The target is the Bacteriophage T5 Orf172 DNA-binding domain-containing protein from Trichomonas vaginalis, or possibly one domain of it.

Target sequence: MISVAFHGTRAYLIDKSLIPIVLLWIDPVVGYNFITYGSFDTERCSEGLLYIVQKPKDFNTKRYKIGRTYNITQRYDSTVNRVKVVFVNDMRAAETELLEVFEKMYGAPTKGKETFEVDEIDSAIKLFDEVAEKYM

Starting minibinder: QNMAGYFTTAEGFKKAMLEGAKFVYEQYKKMKGVKITEEELIEKVKKSPEYKEILKEAEKIEEEEDDEDKRFQNYIALFLVFVALVSSILQ

Predicted starting complex, target first:
Amino acid sequence: MISVAFHGTRAYLIDKSLIPIVLLWIDPVVGYNFITYGSFDTERCSEGLLYIVQKPKDFNTKRYKIGRTYNITQRYDSTVNRVKVVFVNDMRAAETELLEVFEKMYGAPTKGKETFEVDEIDSAIKLFDEVAEKYM
Amino acid sequence: QNMAGYFTTAEGFKKAMLEGAKFVYEQYKKMKGVKITEEELIEKVKKSPEYKEILKEAEKIEEEEDDEDKRFQNYIALFLVFVALVSSILQ
């Protein structure tokens, strides 16, 4: 039995044999890493999707969000406008460069780290494609 | 079935919790047996104040953590708290 605490008021007991079963159920790579290396490190493969989206709250504005994900349909439901989505070999490096390039072109992000005021979306898509090409 | 995609948003995490409760129920039943039905477990989970606290934390993770890998790690840790809650109800 392993004790797990959550924000202070209760410790919960979990059977230690259940932990790897649950981790494998979530993701075979996470479970394998835990069983093999004793690591809770959830770093997954470098390949994934790079995107420009617009959330419904931002429709008819110049605000667009860029980012990366392993699964665009799980990250964003069908109400989100998927302006551009491409596969890249190293999505972390691609996103890091993309954020730097967008900040230079459009200024500091408007909310959090990843939303930008984009004057013309067609030029942003071209810029996005130029960055993404380096990582394909 | 690969559940990893659900661990990216609070809405996905909520779905993962309900599916996870069913999964844990079946594993616990095989390992130690159970005293309640799956339906009774789900009802107790949904009524628990801890479930509501976990959902609030899931919303906070989605809002505050832009890094998908850090969100995934935080959701996995939070999910293990949820599994412990389910286990305590089944005991």

All structures and binding effects here were computed, and none should be taken as an experimental result.

G5→D + E57→Y + F72→R was predicted to diminish binding, and the design could not be placed reliably on the target. F72, in the binder's fourth helix, had rested against target V30, T42 and R44, whereas the other two positions were peripheral. An arginine near target R44 may have been repelled.

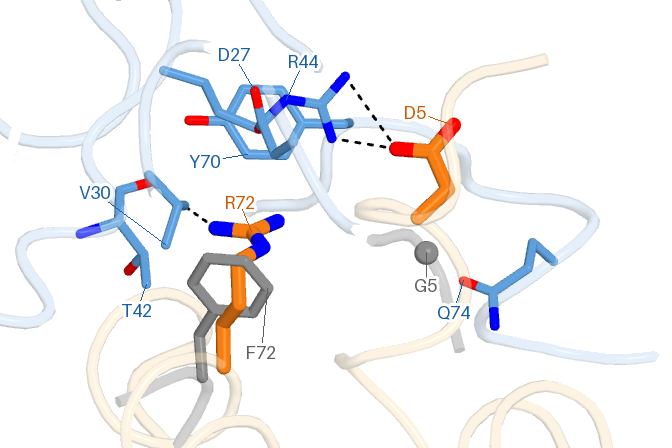
F72→R and G5→D near target D27, V30, T42, R44 and Q74, with old side chains gray, new ones orange and target residues blue. In every panel, a dashed line is a polar contact in that particular model; the description keeps to bonds found in a majority of the models.

A4→S + F72→Y + Q73→N left predicted binding about the same. S4 kept the backbone hydrogen bond to target I26. Y72 and N73 formed hydrogen bonds to target D27 and D41 respectively, but contacts with target T42 and R44 disappeared, perhaps cancelling the gain.

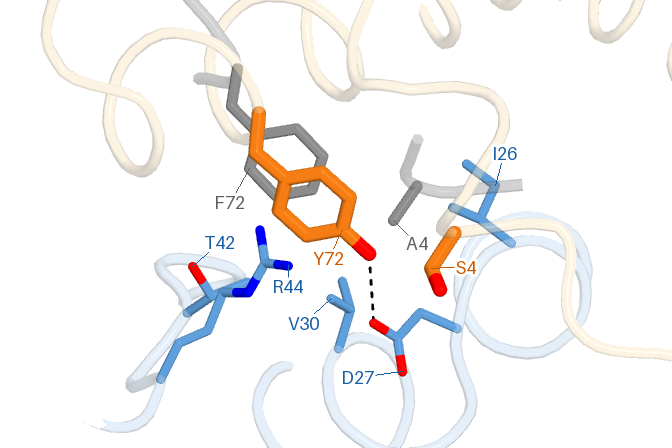
F72→Y and A4→S beside target I26, D27, V30, T42 and R44.

G5→T + A16→M also made little difference to predicted binding. T5, in the binder's opening loop, reached target N71, while M16 in the first helix only grazed target W25, as alanine had.

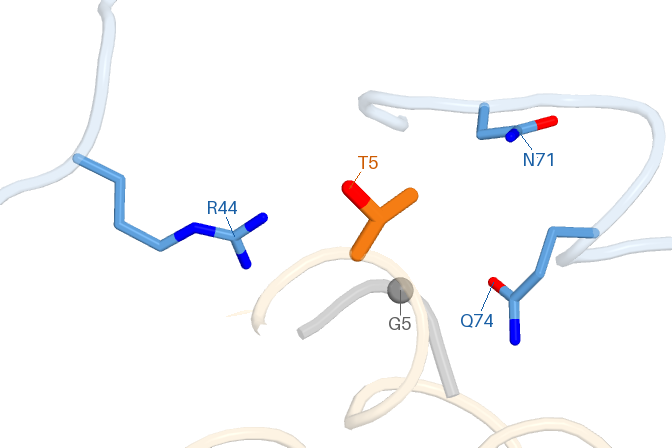
G5→T with target R44, N71 and Q74.

With M3→F + Q73→K, predicted binding was essentially unchanged. F3 lay against target W25 as methionine had, and made a backbone hydrogen bond to target I26. K73 largely gave up the contact with target T42, and binder E50 lost its hydrogen bond to target Y12.

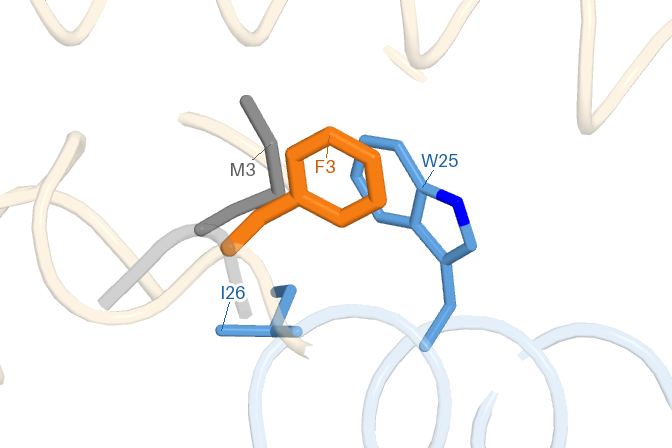
M3→F next to target W25 and I26.

T9→S + F72→Y was predicted to boost binding and became the incumbent. Y72 again hydrogen-bonded to target D27, this time keeping contact with target T42 and R44. The smaller S9 only brushed target R75, where threonine had rested. Tyrosine plausibly helped by adding a hydroxyl while preserving the ring, though neither change was tested alone.

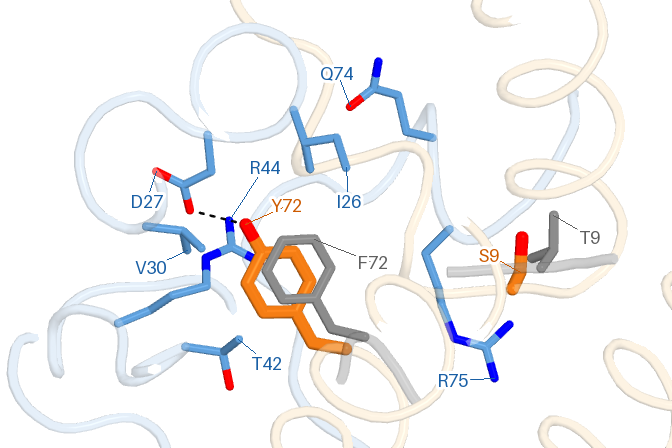
F72→Y and T9→S with target D27, T42, R44, Q74 and R75.

N2→P + M3→F + A77→P was predicted to diminish binding sharply. Position 2 stayed clear of the target, F3 lost target W25, P77 lost target F40, and the backbone bond from binder A4 to target I26 disappeared. F3 had been tolerated earlier, so the prolines were likelier culprits, particularly P77, which could distort the fourth helix.

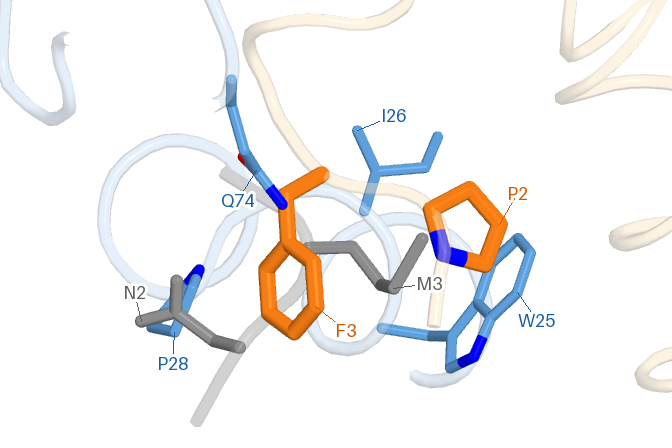
M3→F and N2→P near target W25, I26 and P28.

E19→I + G20→M + E62→D + E68→Y was predicted to diminish binding greatly, and no dependable complex emerged. Binder E68 had hydrogen-bonded to target T69 and the Y70 backbone, E19 and G20 had faced target W25, and D62 replaced a residue that only skimmed target R75. Bulk at position 20 or 68 may have disrupted the fit.

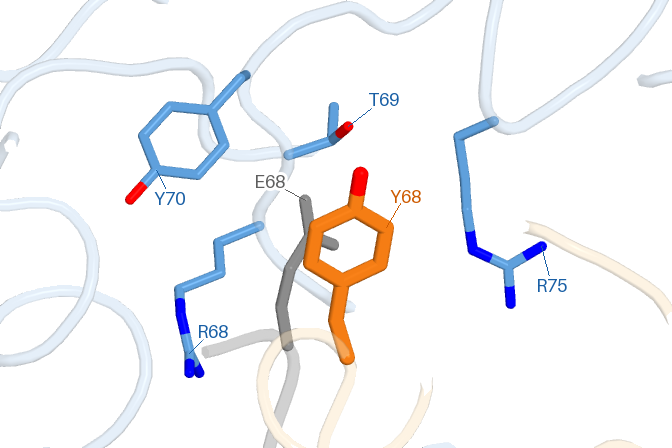
E68→Y with target R68, T69, Y70 and R75.

G5→N + T8→N + E53→H + Q73→R was predicted to boost binding, and all four were carried forward. Threonine 8 had been marginal, but N8 hydrogen-bonded to target T69 and the N71 backbone, and neighbouring S9 bonded to the backbone of target Q74. R73 kept target T42 and added a bond to the F40 backbone. N5 remained peripheral, and H53 lost contact with target F6. The new hydrogen bonds probably outweighed that loss.

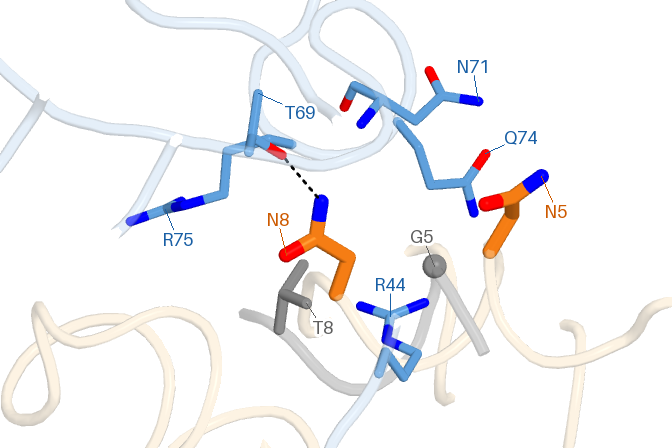
T8→N and G5→N among target R44, T69, N71, Q74 and R75.

A large drop in binding was predicted for E50→L + E68→D + R73→I. L50, in the third helix, touched target F6 and Y12 but could not hydrogen-bond to Y12. The shorter D68 kept its hydrogen bonds but no longer lay against target R68. I73 still touched target F40 and T42, without the backbone bond. These losses may have added up.

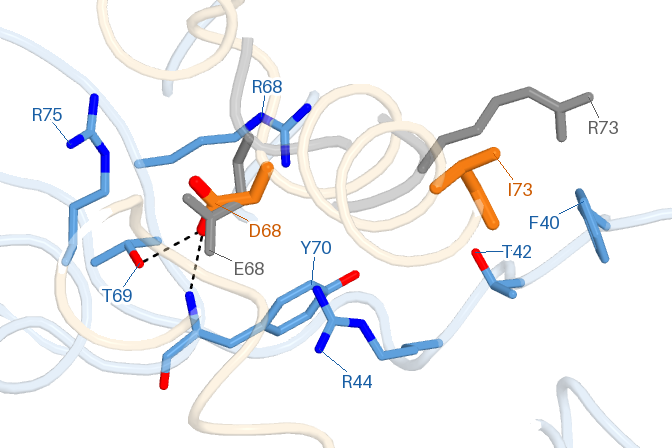
E68→D and R73→I with target F40, T42, R68, T69 and Y70.

A4→S + R73→L was predicted to diminish binding. S4 preserved the backbone bond to target I26, while L73 touched target F40, D41 and T42 but lacked arginine's hydrogen bond. Since S4 had been tolerated before, leucine beside the acidic target D41 was the likelier problem.

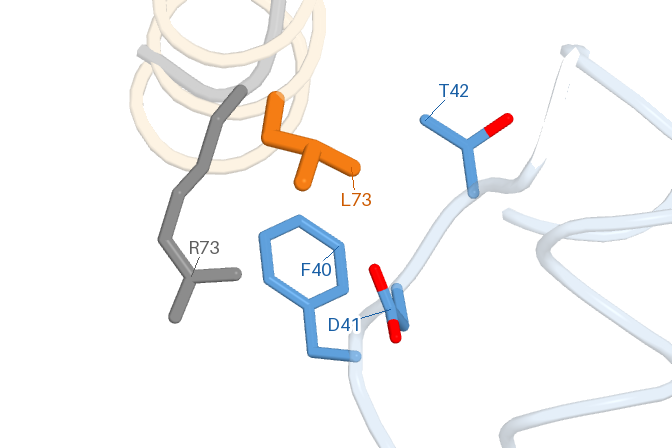
R73→L beside target F40, D41 and T42.

D69→M + A77→I + V81→S + S87→Y was predicted to diminish binding severely. In the fourth helix, M69 forfeited salt bridges to target R68 and R92, I77 stayed on target F40, and S81 traded target V4 for F6. Y87 spread across target L13, I14, D15 and L18, while binder K32 lost its salt bridge to D15. The extra packing apparently could not replace the lost charge pairs.

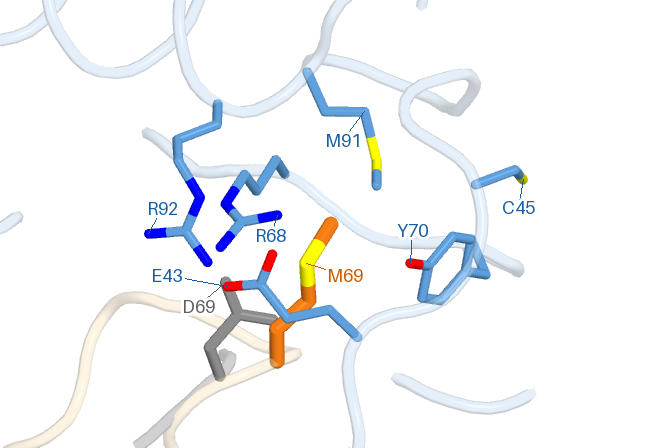
D69→M with target E43, R68, Y70 and R92.

D69→Y + F79→V was likewise predicted to diminish binding heavily, leaving the binder's position uncertain. It removed both the acid that had paired with target R68 and R92 and the ring that had covered target V22, W25 and I26. Either loss could have been responsible.

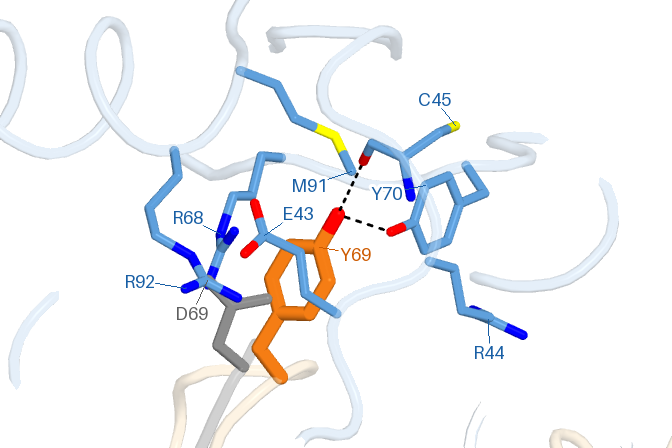
D69→Y near target R44, R68, Y70 and R92.

For M3→F + R73→I + A77→R, the prediction was much diminished binding. F3 kept target W25, and both I73 and R77 touched target F40, but position 73 lost target T42 and its backbone bond to F40. A large, charged residue at 77 may also have suited this hydrophobic spot poorly.

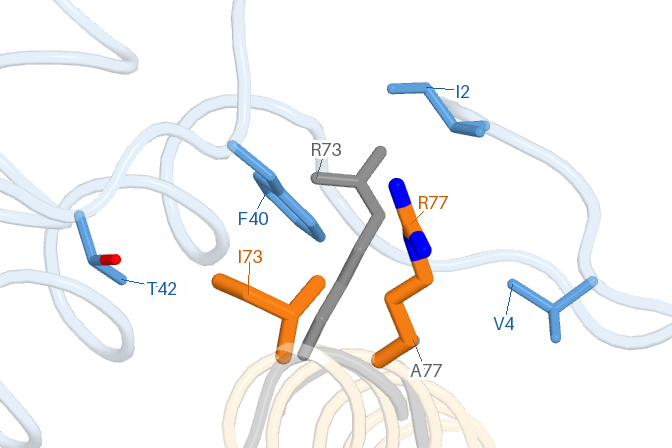
R73→I and A77→R with target I2, V4, F40 and T42.

E11→K + E62→D + S88→A was predicted to boost binding and became the incumbent. Position 11, in the first helix, had made no lasting contact, but lysine formed a salt bridge with target D77. In the third helix, D62 turned a glancing contact with target R75 into a salt bridge and a backbone hydrogen bond. A88 rested on target Y12 as serine had, so the charge pairs were the more plausible source of the gain.

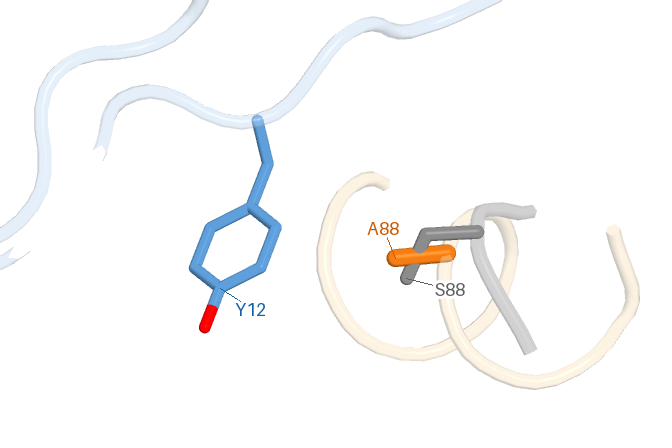
S88→A against target Y12.

F7→W + S9→N + I54→L was predicted to diminish binding substantially. W7 still met target I26, L54 still met target F6, and N9 kept the bond to the target Q74 backbone. Binder positions 8 and 9 both lost their packing against target R75, but the contacts did not fully explain so large a drop.

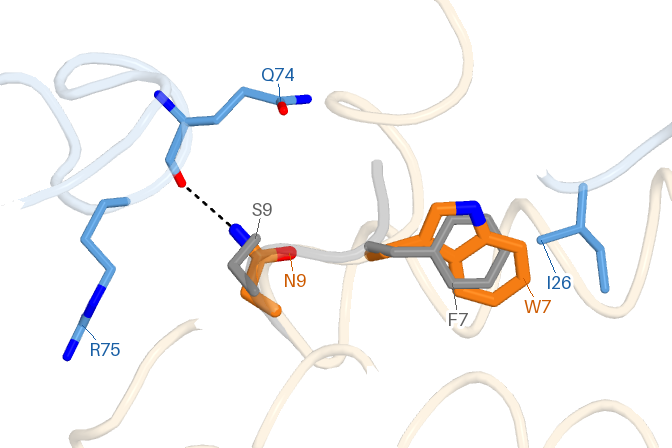
S9→N and F7→W with target I26, Q74 and R75.

M3→K + E19→K + E63→L + Q91→H was predicted to diminish binding drastically, with no trustworthy placement on the target. Positions 63 and 91 had made little or no contact, whereas M3 and E19 had both lain against target W25. Two lysines beside that hydrophobic patch may have been unfavorable.

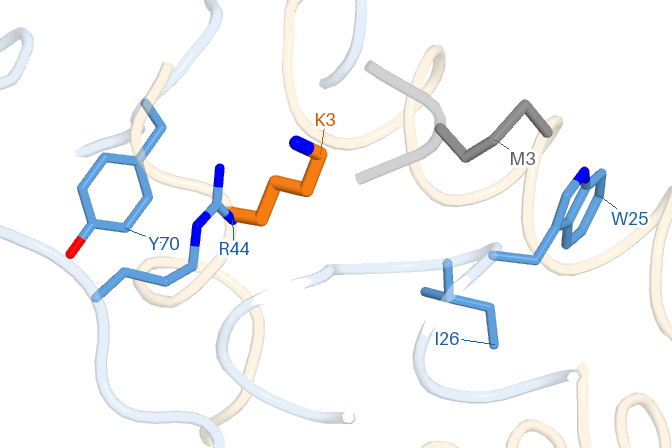
M3→K, laid onto the incumbent's pose, with target W25, I26, R44 and Y70.

The best design combined G5→N + T8→N + S9 from T9→S with E11→K + E53→H + E62→D + F72→Y + Q73→R + S88→A. It had a confidently modelled interface and was predicted to bind far better than the start.

Final minibinder: QNMANYFNSAKGFKKAMLEGAKFVYEQYKKMKGVKITEEELIEKVKKSPEYKHILKEAEKIDEEEDDEDKRYRNYIALFLVFVALVSAILQ

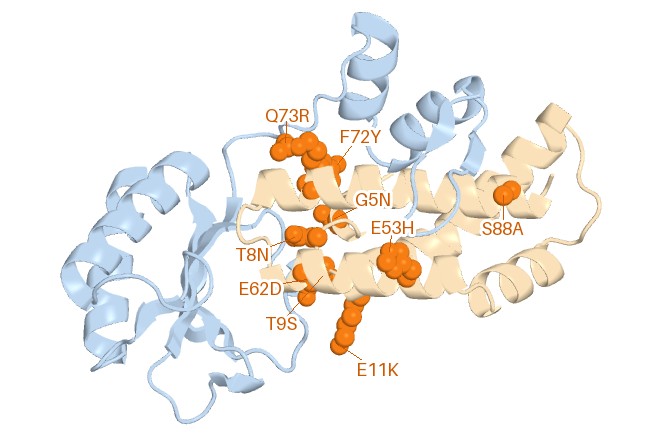
The whole final complex, with the target pale blue, the binder pale orange and side chains differing from the start as orange spheres.

The predictions favored a hydrophobic center with matching polar groups around it. Binder M3, F7, F23, I76, F79 and V83 covered target I14, L18, I21, V22, W25, I26 and F40, while binder I54, V81 and A84 met target V4, F6 and Y12. Several of these were never varied, so their importance was inferred from contacts.

Around that center, the favored design had acids at binder 62, 67 and 69 for target R75, R68 and R92, and lysines at binder 11 and 32 for target D77 and D15. Binder N8, S9 and E68 hydrogen-bonded to the target stretch from T69 to Q74, E50 to target Y12, and Y72 to target D27. Position 73 did best with polar side chains, although arginine's bond to target F40 was absent from the final model.

The predictions disfavored designs with D69 replaced, leucine or isoleucine at 73, arginine at 72, larger residues or proline at 77, or lysines facing target W25. Each came with other changes, so these are cautions rather than isolated effects.